User: The target is acylphosphatase: MTEALRRRRVRFVVSGFVQGVGFRWFVREEAASRGLTGFVRNCPDGTVRGEAEGERALLEEFLESLRRGPSAARVDGVEIQEIPCTHRKGFRIEF
The starting nanobody, numbered sequentially, is: QVQLVESGGGLVQPGRSLRLSCAASGYTGTLFYMAWYRQAPGKQRELVASILLFGTTSYADSVKGRFTISRDNGKNTVYLQMNSLKPEDTAVYYCNVGLNNYWGQGTQVTVSS

The two are predicted to dock like this:
């Protein structure tokens, strides 16, 4: 009951100076440490995008860490869309 | 282009209430972080309250129990319900969405007899 009701999935878009600065590895480590599943990739428009799924509170901590980013990045914004859970495993970097 | 429009300020007597609103536009999704700051004359801008996507809130000690932050995710709008207002709450109030140095015009709140 509690786990199923608290599980959420989001699509995220991170804008700023976020490519070429270790951001995708930062995202994967932050997600993996919280047991989140999903993916992250660079996009041609300069954004970093992906999806993350897991327990609501851990997902919220993860998104807060994206607002900070790694030291070399400048995060200008994090946009979110909640989407249905897929229950897929793992968190991967897509190239 | 991102735009922030604050509203709801005014002149009120101590003990009264005001409700501030800030609409953020220029986004296609829901913002993760929304916050209210205030700046009184001669002072630094300070964080008043913040709210995250799933409702986690934080408040400055000076406003705890009196102010309530809330949000409407469908409209990318953040609100500040200010109860039991004191003269010390007099300031220009600004909303912020996690973008450094990006502020609207603010809305003036004046609490005096």

Reply: All structures and binding outcomes here come from computation, not measurement.

User: What does Y27R/L52H/L53H do as a first step?

Reply: It is predicted to bind worse. The nanobody's Tyr27, Leu52 and Leu53 rest against target Glu79, Glu60 and Ile80, respectively. The variant has no reliable placement; its more polar side chains may pack less well. The start remains the reference.

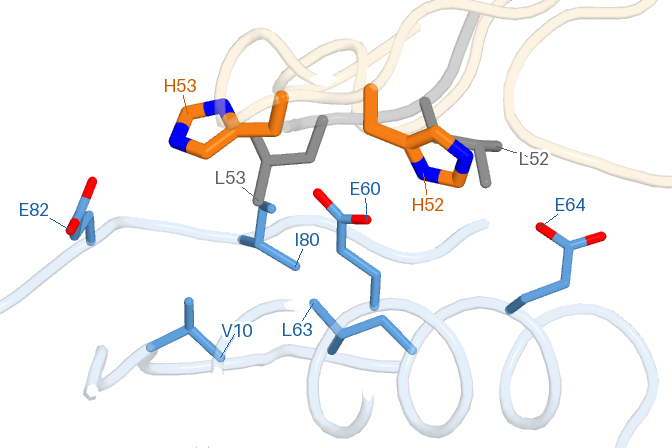
L52H and L53H near Glu60 and Ile80, with old side chains gray, new ones orange and target residues blue. Each close-up shows one of several predicted models, with close polar atoms joined by dashes; the text goes by what most predictions agree on, which may be fewer bonds.

User: And Y33W/F54D?

Reply: Predicted affinity falls sharply. Binder Tyr33 lies against target Arg67, while Phe54 nestles among target Arg8, Arg56, Leu59 and Glu60. The variant's pose is uncertain, but aspartate plausibly leaves that pocket underfilled and repels Glu60.

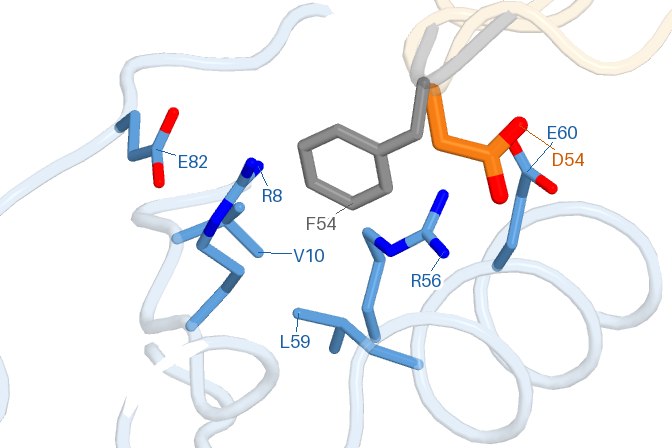
F54D overlaid on the earlier pose, with Arg8, Leu59 and Glu60.

User: What about G29A/T56N/L99F?

Reply: The predicted effect is negative. In the reference, Gly29's backbone hydrogen-bonds to target Glu79, Thr56 bonds to target Glu60, and Leu99 meets target Asp76. Any of these could be disturbed; no dependable pose shows which.

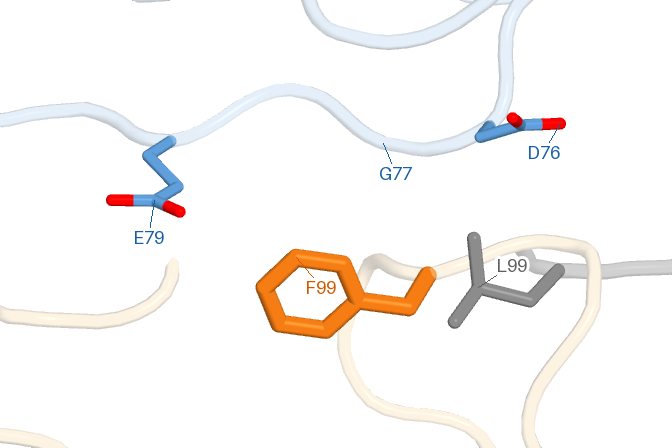
L99F beside Asp76, Gly77 and Glu79.

User: How does Y27I/G29V/F54R fare?

Reply: It is much less likely to bind, by the model, and its placement is unresolved. Binder positions 27 and 29 both contact target Glu79. Arginine at 54 could be repelled by target Arg8 and Arg56, despite the nearby Glu60.

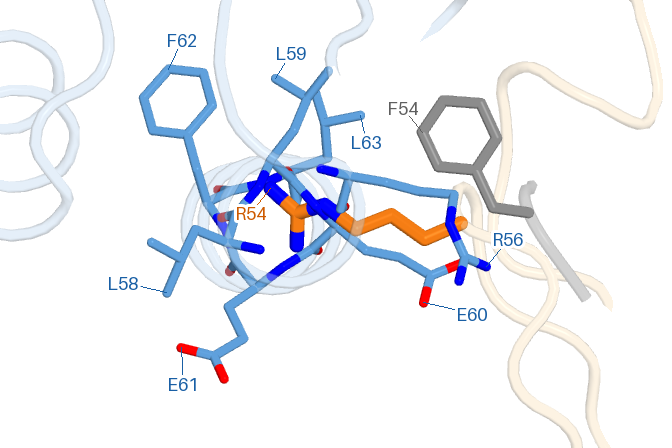
F54R overlaid on the earlier pose, with Arg56, Leu59 and Glu60.

User: Next is T28I/Y33W/G55A.

Reply: This is predicted to be damaging, with no trustworthy pose. Isoleucine cannot make Thr28's side-chain hydrogen bond to target Glu79. The other mutations add bulk near target Arg67 and Glu60, so the cause is unclear.

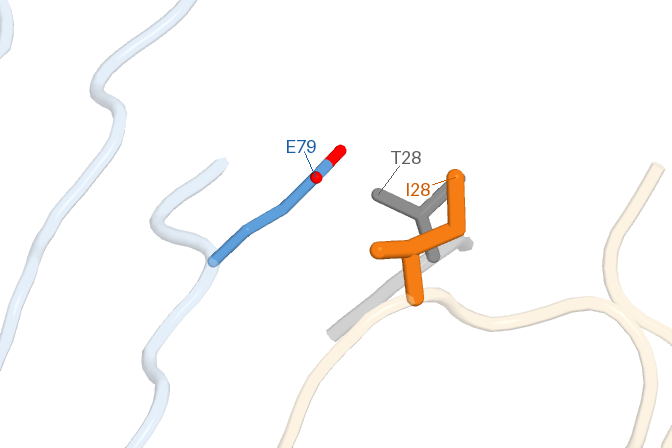
T28I beside Glu79.

User: What happens with G55K/T56Y?

Reply: Predicted affinity falls, so the start is still the reference. Binder Gly55 skims target Glu60, and Thr56 hydrogen-bonds to it. Lysine might complement that acid, but the larger side chains may not fit this CDR2 turn. The pose is too uncertain to tell.

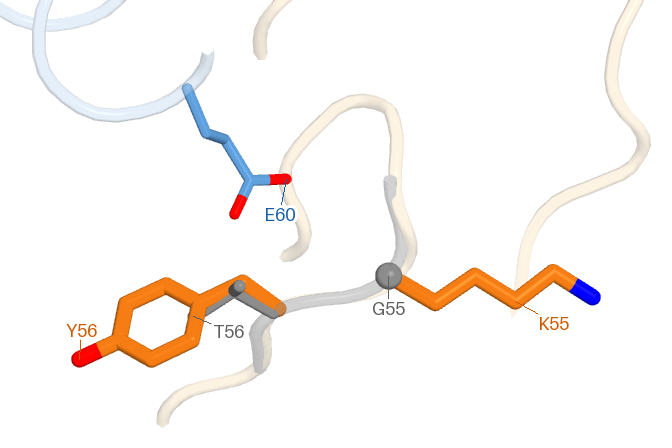
G55K and T56Y overlaid on the earlier pose, with Glu60.

User: And T30I/L31P/F32L?

Reply: It is predicted to bind better and becomes the reference. In CDR1, Ile30 keeps the backbone hydrogen bond to target Ile80, while Pro31 gives up a faint touch on target Val78. Leu32 retains phenylalanine's packing against target Leu63, Glu64 and Arg67 but loses its contacts with Val78, backbone bond included.

Elsewhere, binder Gly55 gains a backbone bond to Glu60, Leu99 reaches Arg67 as Tyr33 withdraws, and Thr28 trades hydrogen bonding to Glu79 for packing. Proline may stiffen the loop and leucine may sit better against the helix, but no mutation can be credited alone.

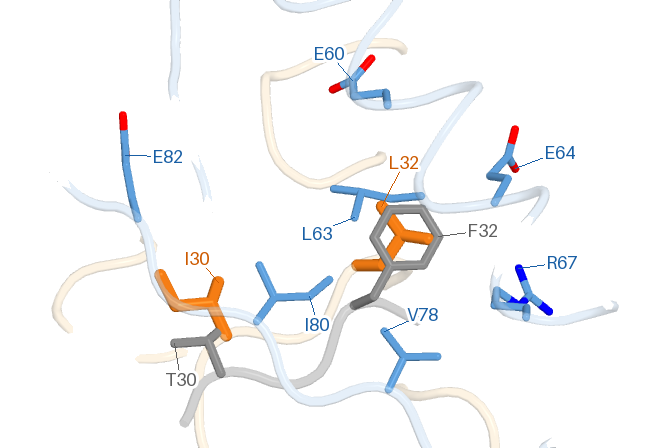
T30I and F32L with Leu63, Glu64, Arg67, Val78 and Ile80.

User: What does F54H/L99Q do?

Reply: The predicted effect is strongly negative. Phe54's pocket now includes target Glu82, and Leu99 lies against target Arg67, Gly77 and Val78. Both replacements are more polar and may weaken this packing, though no convincing pose emerges.

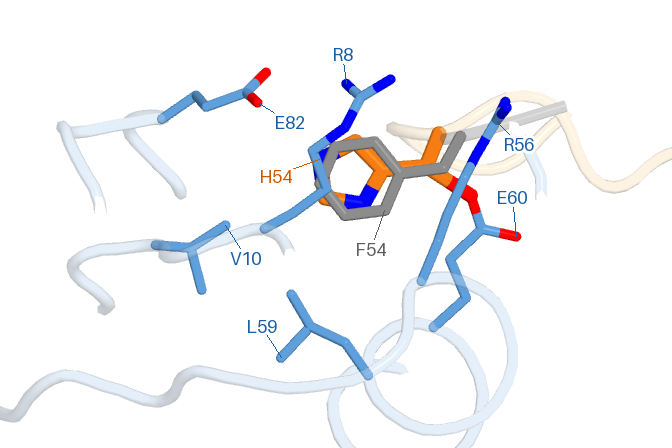
F54H among Arg8, Val10, Arg56, Leu59, Glu60 and Glu82.

User: What about Y33I?

Reply: It is predicted to be advantageous and is carried forward. Tyrosine and isoleucine both only graze target Arg67, so the contacts do not explain the gain. The smaller, branched side chain might support the loop better.

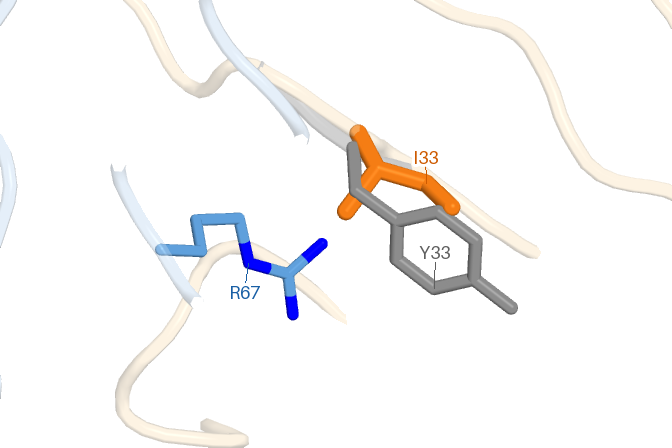
Y33I beside Arg67.

User: How about L32N/F54H?

Reply: It is predicted to bind far worse, without a settled pose. Binder Leu32 covers target Leu63, Glu64, Arg67 and Ile80, and Phe54 now also reaches target Val10. Polar replacements probably suit these partly hydrophobic patches poorly.

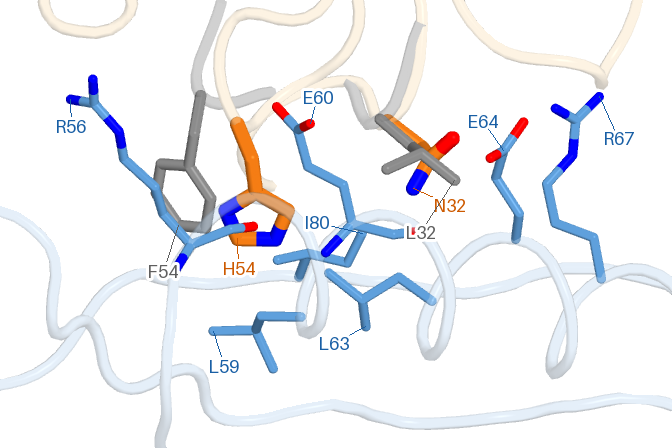
L32N and F54H overlaid on the earlier pose, with Leu59, Leu63 and Ile80.

User: And I30D/L32F/L99R?

Reply: Predicted affinity drops steeply, and the placement is unreliable. Asp30 brings charge to the backbone pairing with target Ile80, and Arg99 could repel target Arg67, which Leu99 contacts. Phe32 fits against Leu63 in the start, so it seems a weaker suspect.

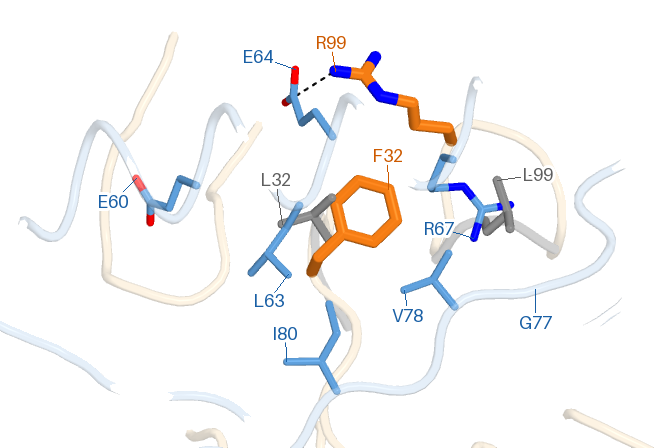
L32F and L99R with Leu63, Arg67 and Gly77.

User: What comes of G29M/I30M?

Reply: It is less likely to bind, by the model. Where Gly29 only brushes target Ile80 and Gln81, Met29 lies against both, plus target Arg11, Val13 and Glu79. Met30 keeps the backbone bond to Ile80.

The binder's Tyr27 regains Glu79 and Leu32 gains packing and a backbone bond with Val78, but Thr28 loses Glu79, Leu32 loses Glu64, and Phe54 loses Val10. The added contacts may come at the cost of a poorer fit elsewhere.

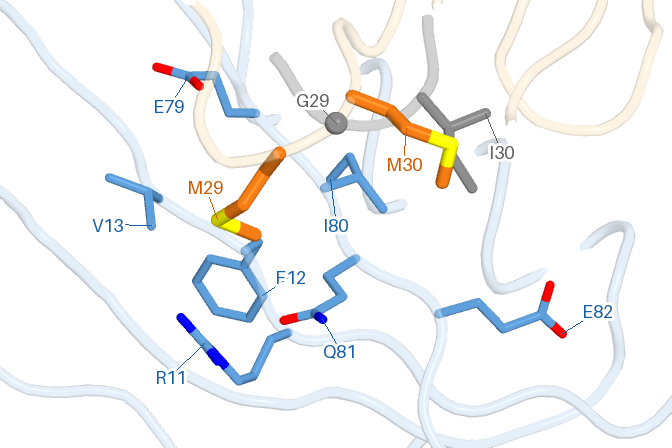
G29M and I30M with Arg11, Val13, Glu79, Ile80 and Gln81.

User: Next is G29N/L32E.

Reply: This is predicted to be very damaging. No firm pose appears, but Glu32 would put a charge where leucine covers target Leu63 and Ile80, beside the acidic Glu64. Asn29 may also restrict the loop near target Gln81.

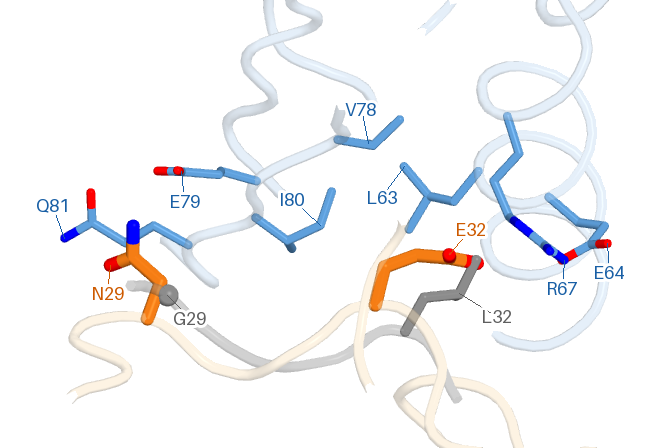
G29N and L32E with Leu63, Glu64, Ile80 and Gln81.

User: How does L52Y/F54E fare?

Reply: It is far less likely to bind, by the model, with its position undetermined. Binder Leu52 lies against target Glu60 and Glu64, where tyrosine may be too bulky. Glu54 would replace the pocket's aromatic ring with an acid near target Glu60 and Glu82.

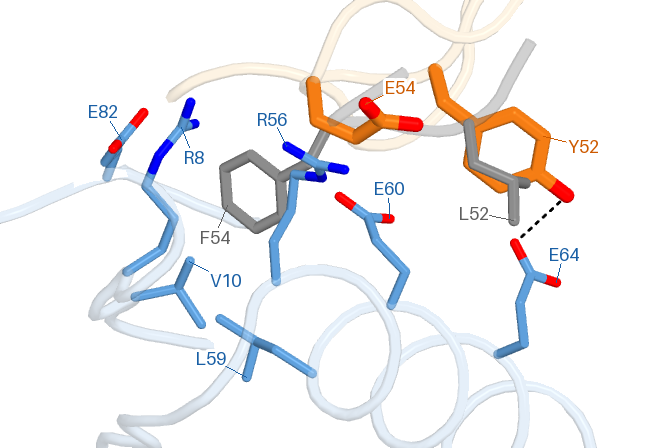
L52Y and F54E with Val10, Leu59, Glu60, Glu64 and Glu82.

User: What about G98D/L99G?

Reply: Predicted affinity rises, making this the reference. In CDR3, Gly98 has no lasting target contact, whereas Asp98 sits against target Arg67 with a salt bridge and a backbone hydrogen bond. Gly99 surrenders leucine's contacts with target Arg67 and Gly77. The charge pairing plausibly outweighs that loss, though glycine's flexibility could also help.

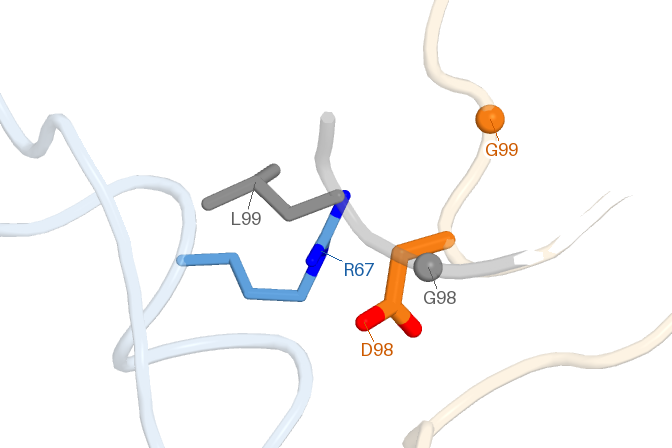
G98D and L99G beside Arg67, with the old binder overlaid on the new pose.

User: And T28N/L52K/F54H?

Reply: The predicted effect is heavily negative, and the pose is doubtful. Asn28 alters the packing against target Glu79. Lys52 could pair with target Glu60 or Glu64, but any benefit may be outweighed by losing leucine and Phe54's hydrophobic ring.

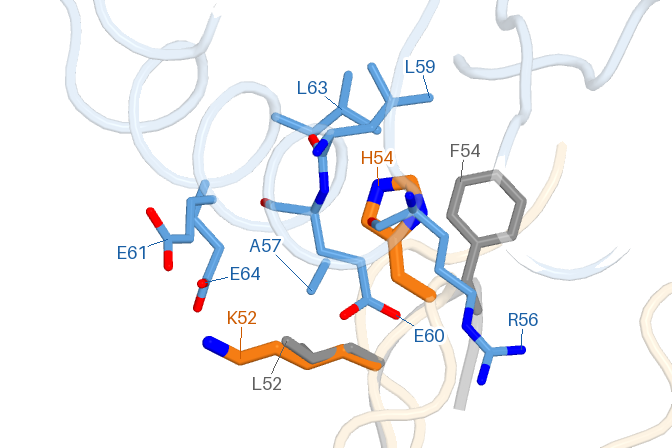
L52K and F54H overlaid on the earlier pose, with Leu59, Glu60 and Glu64.

User: What does G29L/L52D/F54W do?

Reply: It is predicted to bind much worse, with no credible placement. Asp52 would face target Glu60 and Glu64, Trp54 may overfill phenylalanine's pocket, and Leu29 adds bulk near target Ile80 and Gln81.

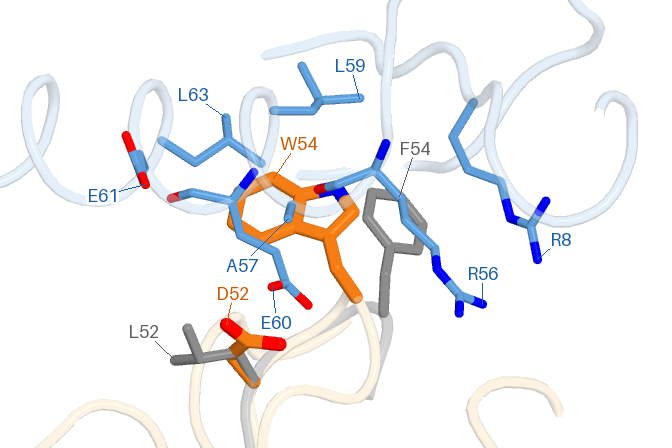
L52D and F54W overlaid on the earlier pose, with Arg8, Leu59 and Glu60.

User: Which design is best overall, and what does this target want?

Reply: The best carries T30I/L31P/F32L/Y33I/G98D/L99G. It has a confidently modelled interface and is predicted to bind far better than the start: QVQLVESGGGLVQPGRSLRLSCAASGYTGIPLIMAWYRQAPGKQRELVASILLFGTTSYADSVKGRFTISRDNGKNTVYLQMNSLKPEDTAVYYCNVDGNNYWGQGTQVTVSS

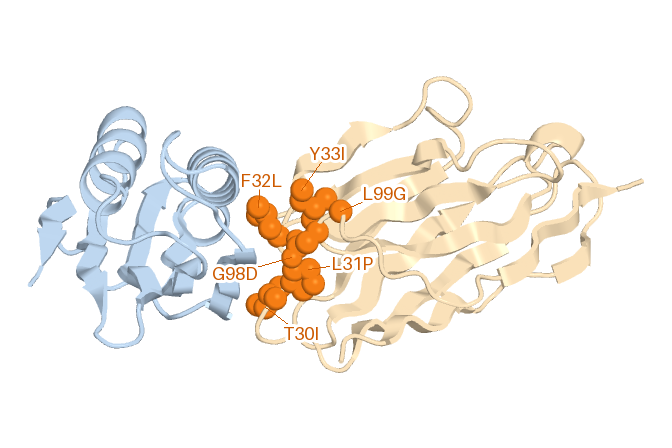
The final complex, with the target pale blue, the binder pale orange and side chains that differ from the start as orange spheres.

The predictions favor two hydrophobic anchors on the binder: Phe54 among target Arg8, Val10, Arg56, Leu59, Glu60 and Glu82, and Leu32 against target Leu63, Glu64, Arg67 and Ile80. Around target Glu60 they favor Leu52 for packing and small Gly55 and Thr56 for hydrogen bonds. Along the target strand, Thr28 meets Glu79 and Ile30 pairs its backbone with Ile80, following a flexible Gly29. Pro31 and Ile33 may help shape that loop, while an acid at 98, beside Gly99, complements target Arg67.

They disfavor replacing Phe54 or Gly29, putting polar side chains at 32, enlarging 55 and 56, and placing like charges together. Those mutations always come in combinations, so each caution is an inference.